The target is a histidine triad family protein from Corynebacterium.

Target sequence: MTEIEPSVFTRIINGELPGRFVYRDDVCAAFLTIEPLRYGHVLLVPIEQVDKWTDLDSETWQHLTALSQEIGEAIKTAYDTPRTGFIIAGFDVPHAHIHLFPTEKMSEYDFAKAMAMDATDPKAMDEAAVRIRQHLNTDENGYRNN

Starting binder sequence: QYYEQKYLTPEELEELPELPEPVKEYEFFMGKSGIIKVIVYEVEVEDGVYQYFFTYALNSNGEFEYVYALVRFLPDDENQ

Predicted starting complex, target first:
Amino acid sequence: MTEIEPSVFTRIINGELPGRFVYRDDVCAAFLTIEPLRYGHVLLVPIEQVDKWTDLDSETWQHLTALSQEIGEAIKTAYDTPRTGFIIAGFDVPHAHIHLFPTEKMSEYDFAKAMAMDATDPKAMDEAAVRIRQHLNTDENGYRNN
Amino acid sequence: QYYEQKYLTPEELEELPELPEPVKEYEFFMGKSGIIKVIVYEVEVEDGVYQYFFTYALNSNGEFEYVYALVRFLPDDENQ
């Protein structure tokens, strides 16, 4: 068997690269994308590096979907938008991930309009993490506060 | 393990001492930004390590351009 190269998401999860986490547990992590559709755009990612979501264990998939609902409500509330967007695409990074982002119109479902990394405002990114953590009651590393 | 990370302002970047040899490099693709390189430097201090993450994007001339840098502190786990 050939070992697979860690994805950029695995490196963020393992602490090898920095990330702005909003949620973390033993199964998954959620952190801000560095190329947001809107500020508050979260990636929900299983710790296990599986390329396609259809290949995830059923238990892992069920865990992700339950969390996507909770994180989605936190995002909607933090940004006071009528909806939270939910997209699975998966063509760029071979590690299953769910996009969750605040949204108020259909035209925002367009990755061509995402902010490039050099176009994001670091203060707005830091504020997004703080807002979402407050609504999830999580610490700087994404772990739940009791 | 809790890390506090901070972007370096342009002033802070100019005031950095000369960093040692990098300990790691990563290269990956981001769909909008293209090819990204991150160079990691570590500076050991009495109670831990400062990690510097310098991020570059490949431009249309085939050259890596600086985007931003982050610093975070990784405390020694054995100082308890």

Nothing here was measured in the lab: every structure is a prediction, and every effect is judged from the computed interface.

The first variant adds E4Y and S33Y to the starting design, the initial baseline, and ranks far worse. Binder S33 hydrogen bonds to target E35 and to the backbone of target M117. Tyrosine trades these bonds for packing on target E35 and A114 and a bond to the F111 backbone, while neighboring binder K32 loses its hold on E35. The ring is probably too bulky for this site, although E4Y, which removes a faint contact with target E140, may contribute.

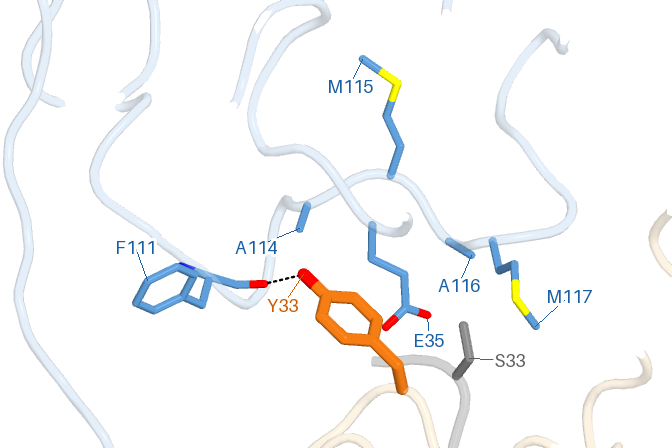
S33Y near target E35, F111, A114 and M117, with the old side chain in gray, the new one in orange and target residues in blue. In every panel, a dashed line is a polar contact in that particular model; a bond that most other predictions lack is treated as absent in the text.

Combining E4T with K32R leaves predicted binding essentially unchanged, so the baseline stays. Arginine keeps the lysine's contacts with target E35, A112 and A116, and adds packing on A112 and A114 and a hydrogen bond to the A114 backbone. Its guanidinium group suits backbone carbonyls, but the extra contacts bring no net gain here. Binder T4 has no stable partner.

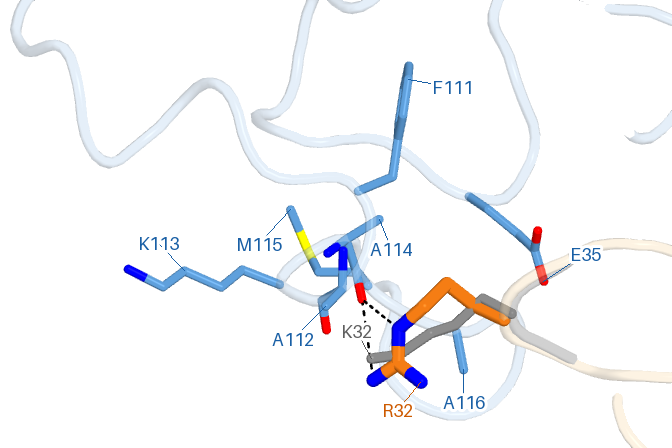
K32R beside target E35 and the stretch from F111 to A116.

A variant carrying Y2E, S33Y, V43A and N61D is a much poorer predicted binder. Tyrosine at binder position 33 again removes the serine's hydrogen bonds, and binder M30 and K32 also lose target E35. Y2E gives up packing on target N141, while positions 43 and 61 make no lasting contact. The repeated disruption around E35 points to S33Y, though it is not tested alone.

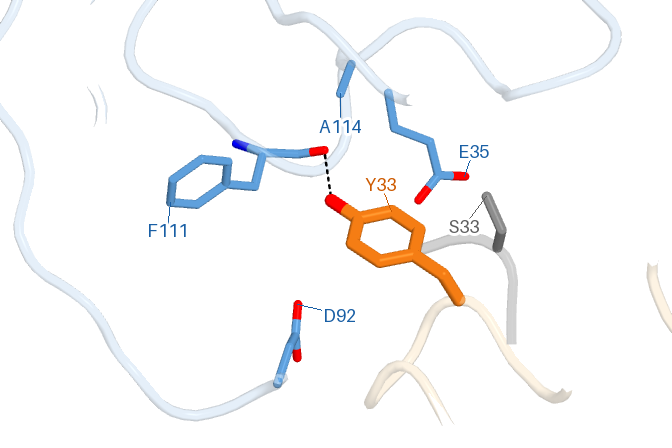
S33Y near target E35, D92, F111 and A114, with the old binder laid onto the new pose.

K32R together with T55F is predicted to strengthen binding, and both mutations enter the baseline. Binder R32 makes the same extended contacts as before. On the fourth binder strand, T55 touches only target M117, whereas the larger phenylalanine spans M117 and P18, both good partners for a nonpolar ring. Binder Q5 also gains contacts with target P18 and G19. Since the earlier K32R variant is neutral, T55F or the pairing plausibly supplies the gain.

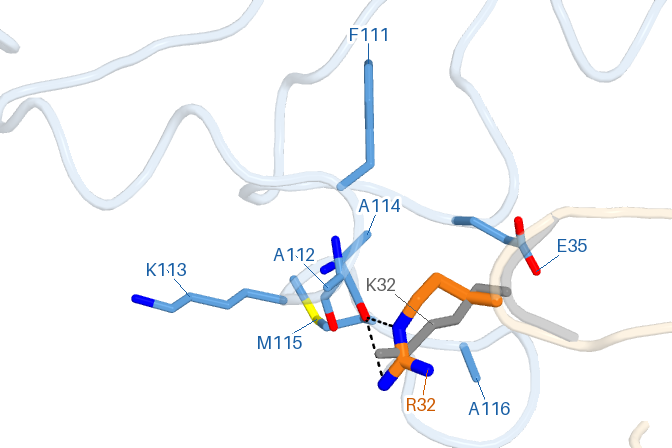
K32R with target E35, A112, A114 and A116.

The predicted effect of Y2W, Y3F, F53Y and F55I is strongly negative. Binder W2 spreads over target I13, N14, G15, R24 and N141, while position 3 stays marginal. Binder Y53 still packs on target P18 and adds a hydrogen bond to the G15 backbone, but I55 no longer reaches P18. That loss, or the cost of accommodating the new hydroxyl, may matter; the largely expanded contacts do not explain so steep a drop.

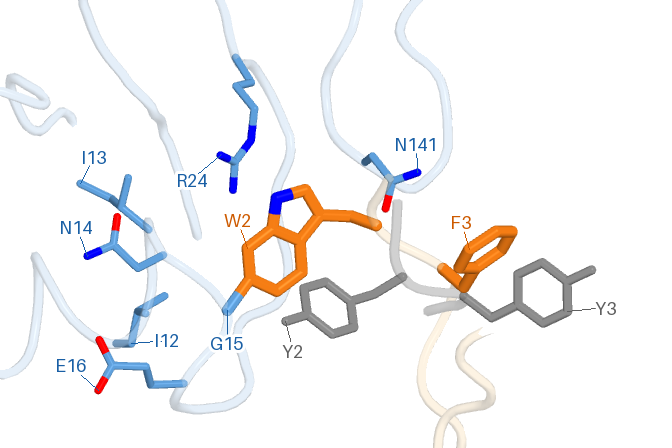
Y2W and Y3F near target I13, N14, G15, R24 and N141.

With F28N and F29M, the design ranks far below the baseline. Binder F28 covers the hydrophobic target residues V8 and L17, and the small, polar asparagine makes no stable contact. Binder M29 takes over that patch, giving up the contact F29 has with target D92, and binder M30 loses target E35. This suggests a rearrangement of the second strand that serves the interface poorly.

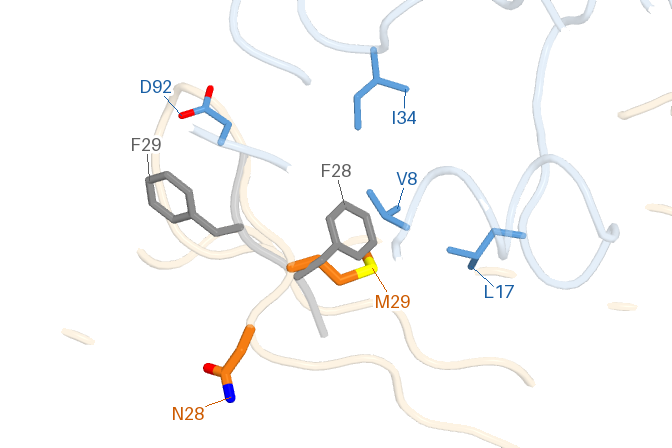
F28N and F29M with target V8, L17, I34 and D92.

The set R32N, F55M, V67R and R72W is computed to be highly unfavorable. Binder N32 still hydrogen bonds to the target but lacks arginine's packing along E35, A112, A114 and A116. Binder M55 keeps target P18 and loses M117, and W72 exchanges a hydrogen bond to the target G15 backbone for packing on P18. A new salt bridge from binder R67 to target D118 evidently does not compensate, and no single loss can be blamed.

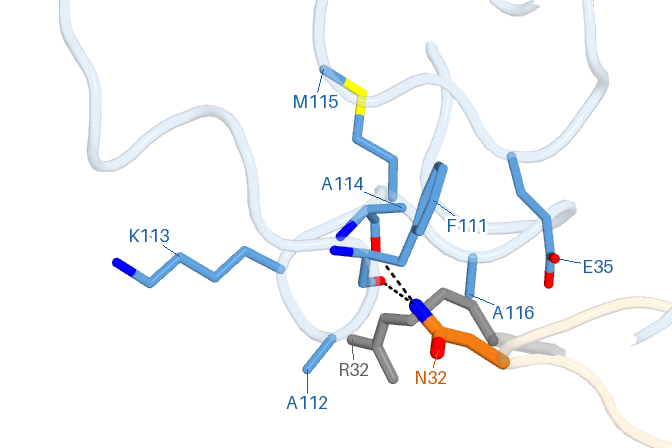
R32N beside target E35, F111, A112, A114 and A116.

Y2T, S33R, F53W and Y68L together rank far worse. The complex cannot be placed reliably, so the new contacts are unknown. The variant replaces the serine bonded to target E35 and M117 and the rings resting on target P18 and M117. Crowding by the larger residues at binder positions 33 and 53 is one possible cause.

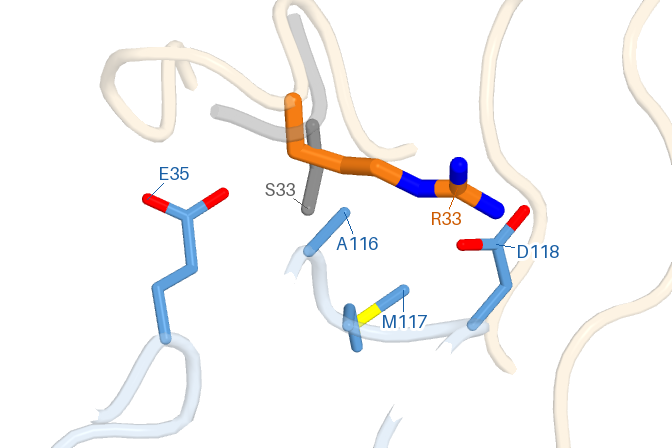
S33R near target E35, A116, M117 and D118, with the variant laid onto the earlier design's pose.

The variant with E4T, I35T, A57L and Y68E is a better predicted binder and becomes the baseline. Binder L57 reaches target D118, which alanine does not, and E68 retains the tyrosine's packing on target M117, presumably through its aliphatic stem. E4T removes a salt bridge with target R133, but also a negative charge close to target E140. Binder position 35 stays out of contact. Added packing and relieved repulsion could both help, although E4T is part of an earlier neutral pair.

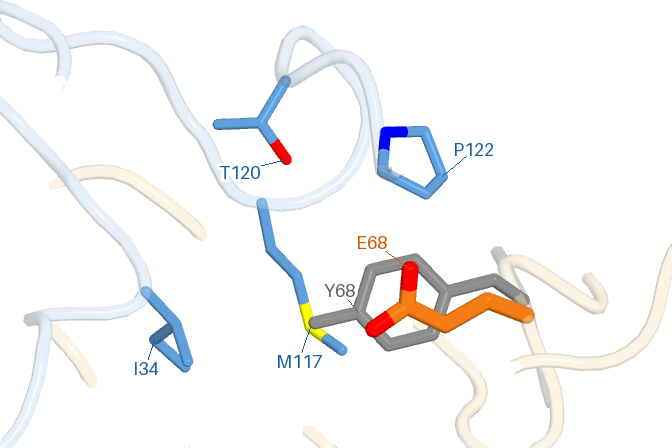
Y68E near target I34, M117, T120 and P122.

Q1V with L70V has no appreciable predicted effect and is not retained. Binder position 1 only grazes target N141 with either side chain. Valine at position 70 still packs on target P18, so a shorter hydrophobic residue appears adequate in this setting, even though binder I36 loses target M117.

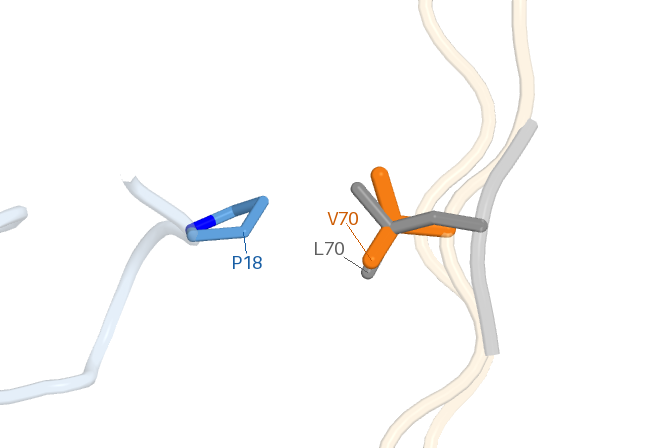
L70V next to target P18.

Introducing G31P and V49L ranks better, and the baseline takes both. Binder G31, in the loop between the second and third strands, only brushes target E35 and D92, while proline packs on D92. Proline also restricts the backbone and may steady the loop leading into binder R32 and S33. Binder M30 loses target I34. Position 49 is away from the target with either residue, so any contribution from it is likely indirect.

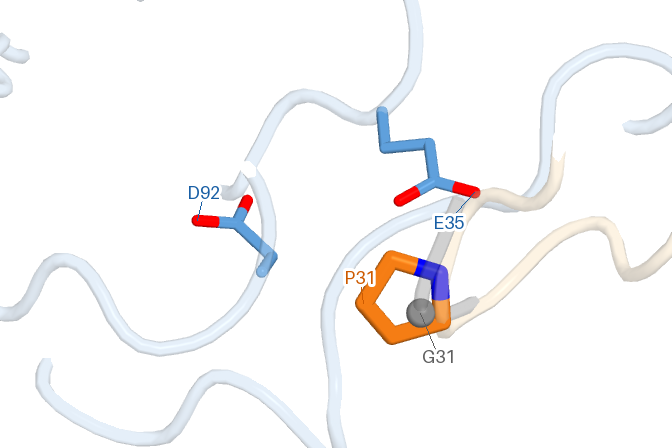
G31P beside target E35 and D92.

Y7F and R72I are predicted to weaken binding. Binder F7 packs on target R20 as tyrosine does, but lacks the hydroxyl. Isoleucine cannot replace the hydrogen bond from binder R72 to the target G15 backbone and only skims P18. Binder Y3 and Q5 also lose their bonds to target N141 and G19, so reduced polar anchoring is a reasonable explanation.

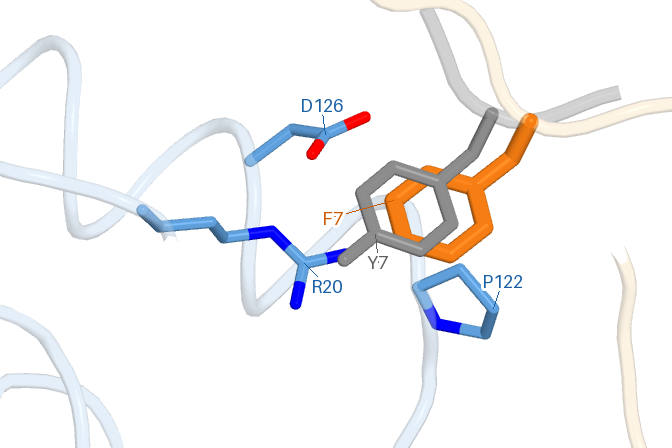
Y7F near target R20, P122 and D126.

For Y7L with F53H, the predicted effect is strongly negative. Binder L7 loses target R20, whose flat guanidinium group suits an aromatic partner. The more polar H53 leaves target P18 to pack on E16 and bond to its backbone, while binder Y26 loses its own hydrogen bond to E16. The bonds from binder Y3 and Q5 disappear as well, suggesting that these substitutions shift the binder along the target loop.

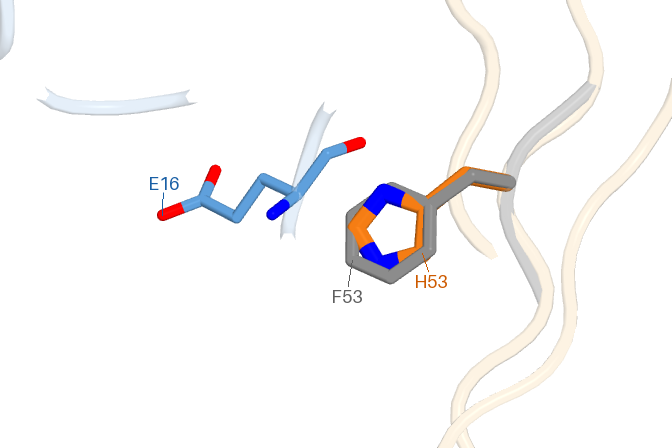
F53H next to target E16, with the old binder laid onto the new pose.

The pair L57D and L70V is computed to be very unfavorable. Aspartate at binder position 57 loses the leucine's contact with target D118, which it would be expected to repel. Binder V70 now hardly reaches target P18, and F53 and F55 lose that proline too. Because L70V is tolerated in an earlier variant, L57D is the likelier cause, though the baseline has since changed.

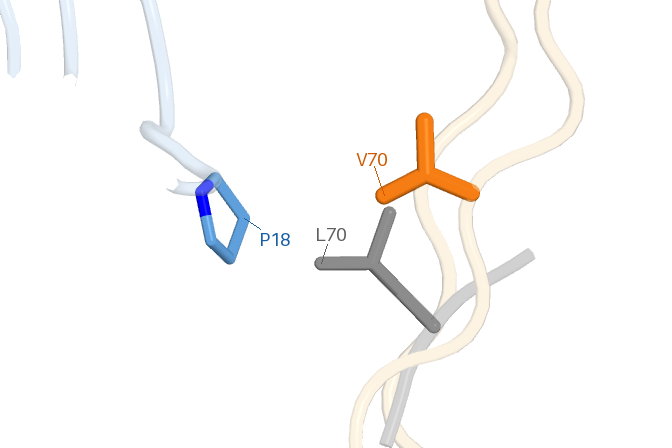
L70V next to target P18, with the old binder laid onto the new pose.

A variant with Y7Q, Y26F, F53D and L57F ranks much worse. Binder Q7 leaves target R20 for P122. Binder F26 keeps target R11 and L17 but loses E16, having no hydroxyl to bond with it. Binder D53 still touches target P18, though a carboxylate is a poor match for that nonpolar ring, and F57 makes only slight contact with target D118. Any of these changes could contribute.

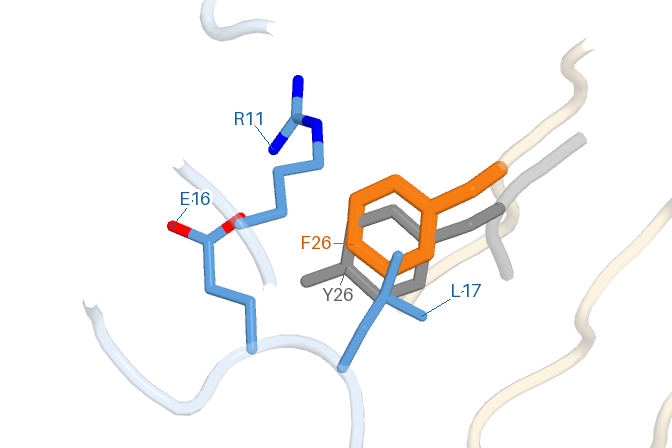
Y26F with target R11, E16 and L17.

F28W with F55G ranks level with the baseline, which is kept. Binder W28 extends the packing from target V8 to L17. Glycine at position 55 gives up both target P18 and M117, while binder L57 picks up M117. These gains may offset the loss, or F55 may matter little in this background; either way, its ring appears dispensable here.

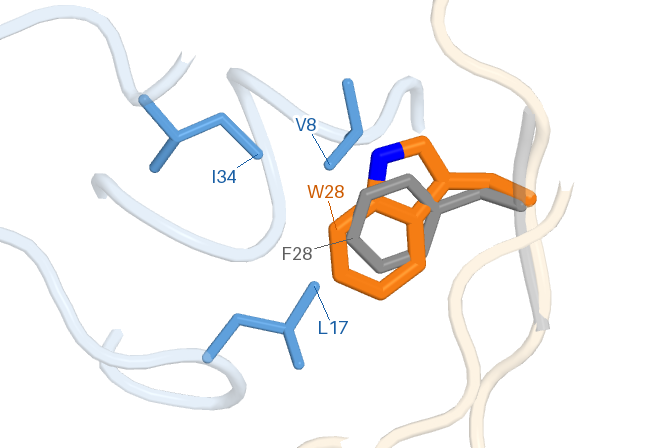
F28W with target V8, L17 and I34.

Y2W with Q5T is a poorer predicted binder and is not adopted. Binder W2 packs on target N14 and bonds through its backbone to N141, where tyrosine makes only faint contact. Binder T5 keeps a bond to target G19 and adds backbone pairing with it and packing on P18. However, binder Y7 moves from target R20 to K123 and D126, and I36 loses target M117, so the local gains may come at the price of a less suitable pose.

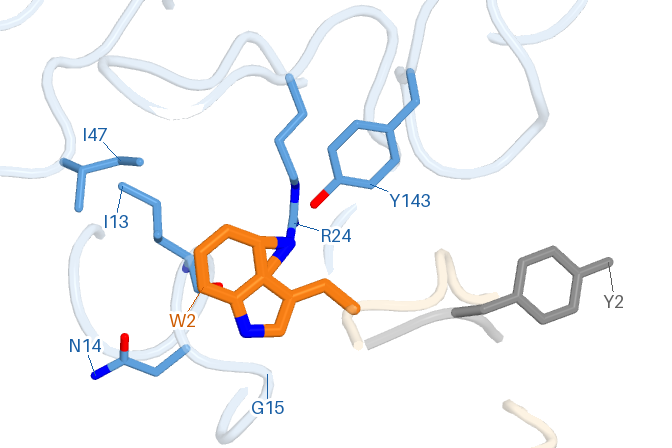
Y2W near target I13, N14, G15 and R24, with the old binder laid onto the new pose.

The best design is the baseline established by G31P and V49L, which also carries E4T, K32R, I35T, T55F, A57L and Y68E. It ranks far better than the starting design, and its interface is predicted with confidence.

Final binder sequence: QYYTQKYLTPEELEELPELPEPVKEYEFFMPRSGTIKVIVYEVEVEDGLYQYFFFYLLNSNGEFEYVEALVRFLPDDENQ

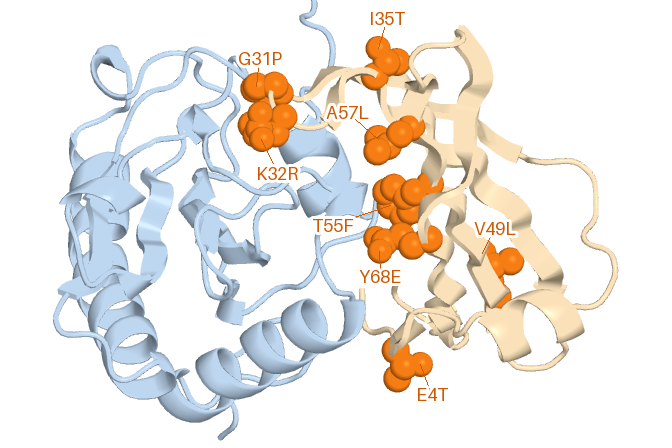
The final complex, with the target in pale blue, the binder in pale orange and side chains that differ from the start as orange spheres.

The predictions favor a binder that holds target E35 and the backbone from A112 to M117 with a short polar segment: serine at position 33, and a long basic residue, arginine or lysine, at 32. Proline at 31, against target D92, belongs to an improved variant. The second anchor is the target loop from G15 to R20. There the predictions favor phenylalanine at binder position 53 and a hydrophobic residue at 70 on P18, tyrosine at 7 on R20, tyrosine at 26 on R11, E16 and L17, and hydrogen bonds from binder Q5 and R72 to the target backbone. Binder position 28 suits a large aromatic residue on target V8, and 57 suits leucine beside target D118, while 55 and 68 are more permissive.

The predictions disfavor bulky residues at binder position 33, polar or larger replacements at 53, asparagine at 28, aspartate at 57, and loss of Y7 or R72. Extra contacts from tryptophan at position 2 bring no predicted benefit in the variants tried. Because every variant combines mutations, these preferences are inferences, best supported where several variants agree, as at positions 7, 33 and 53.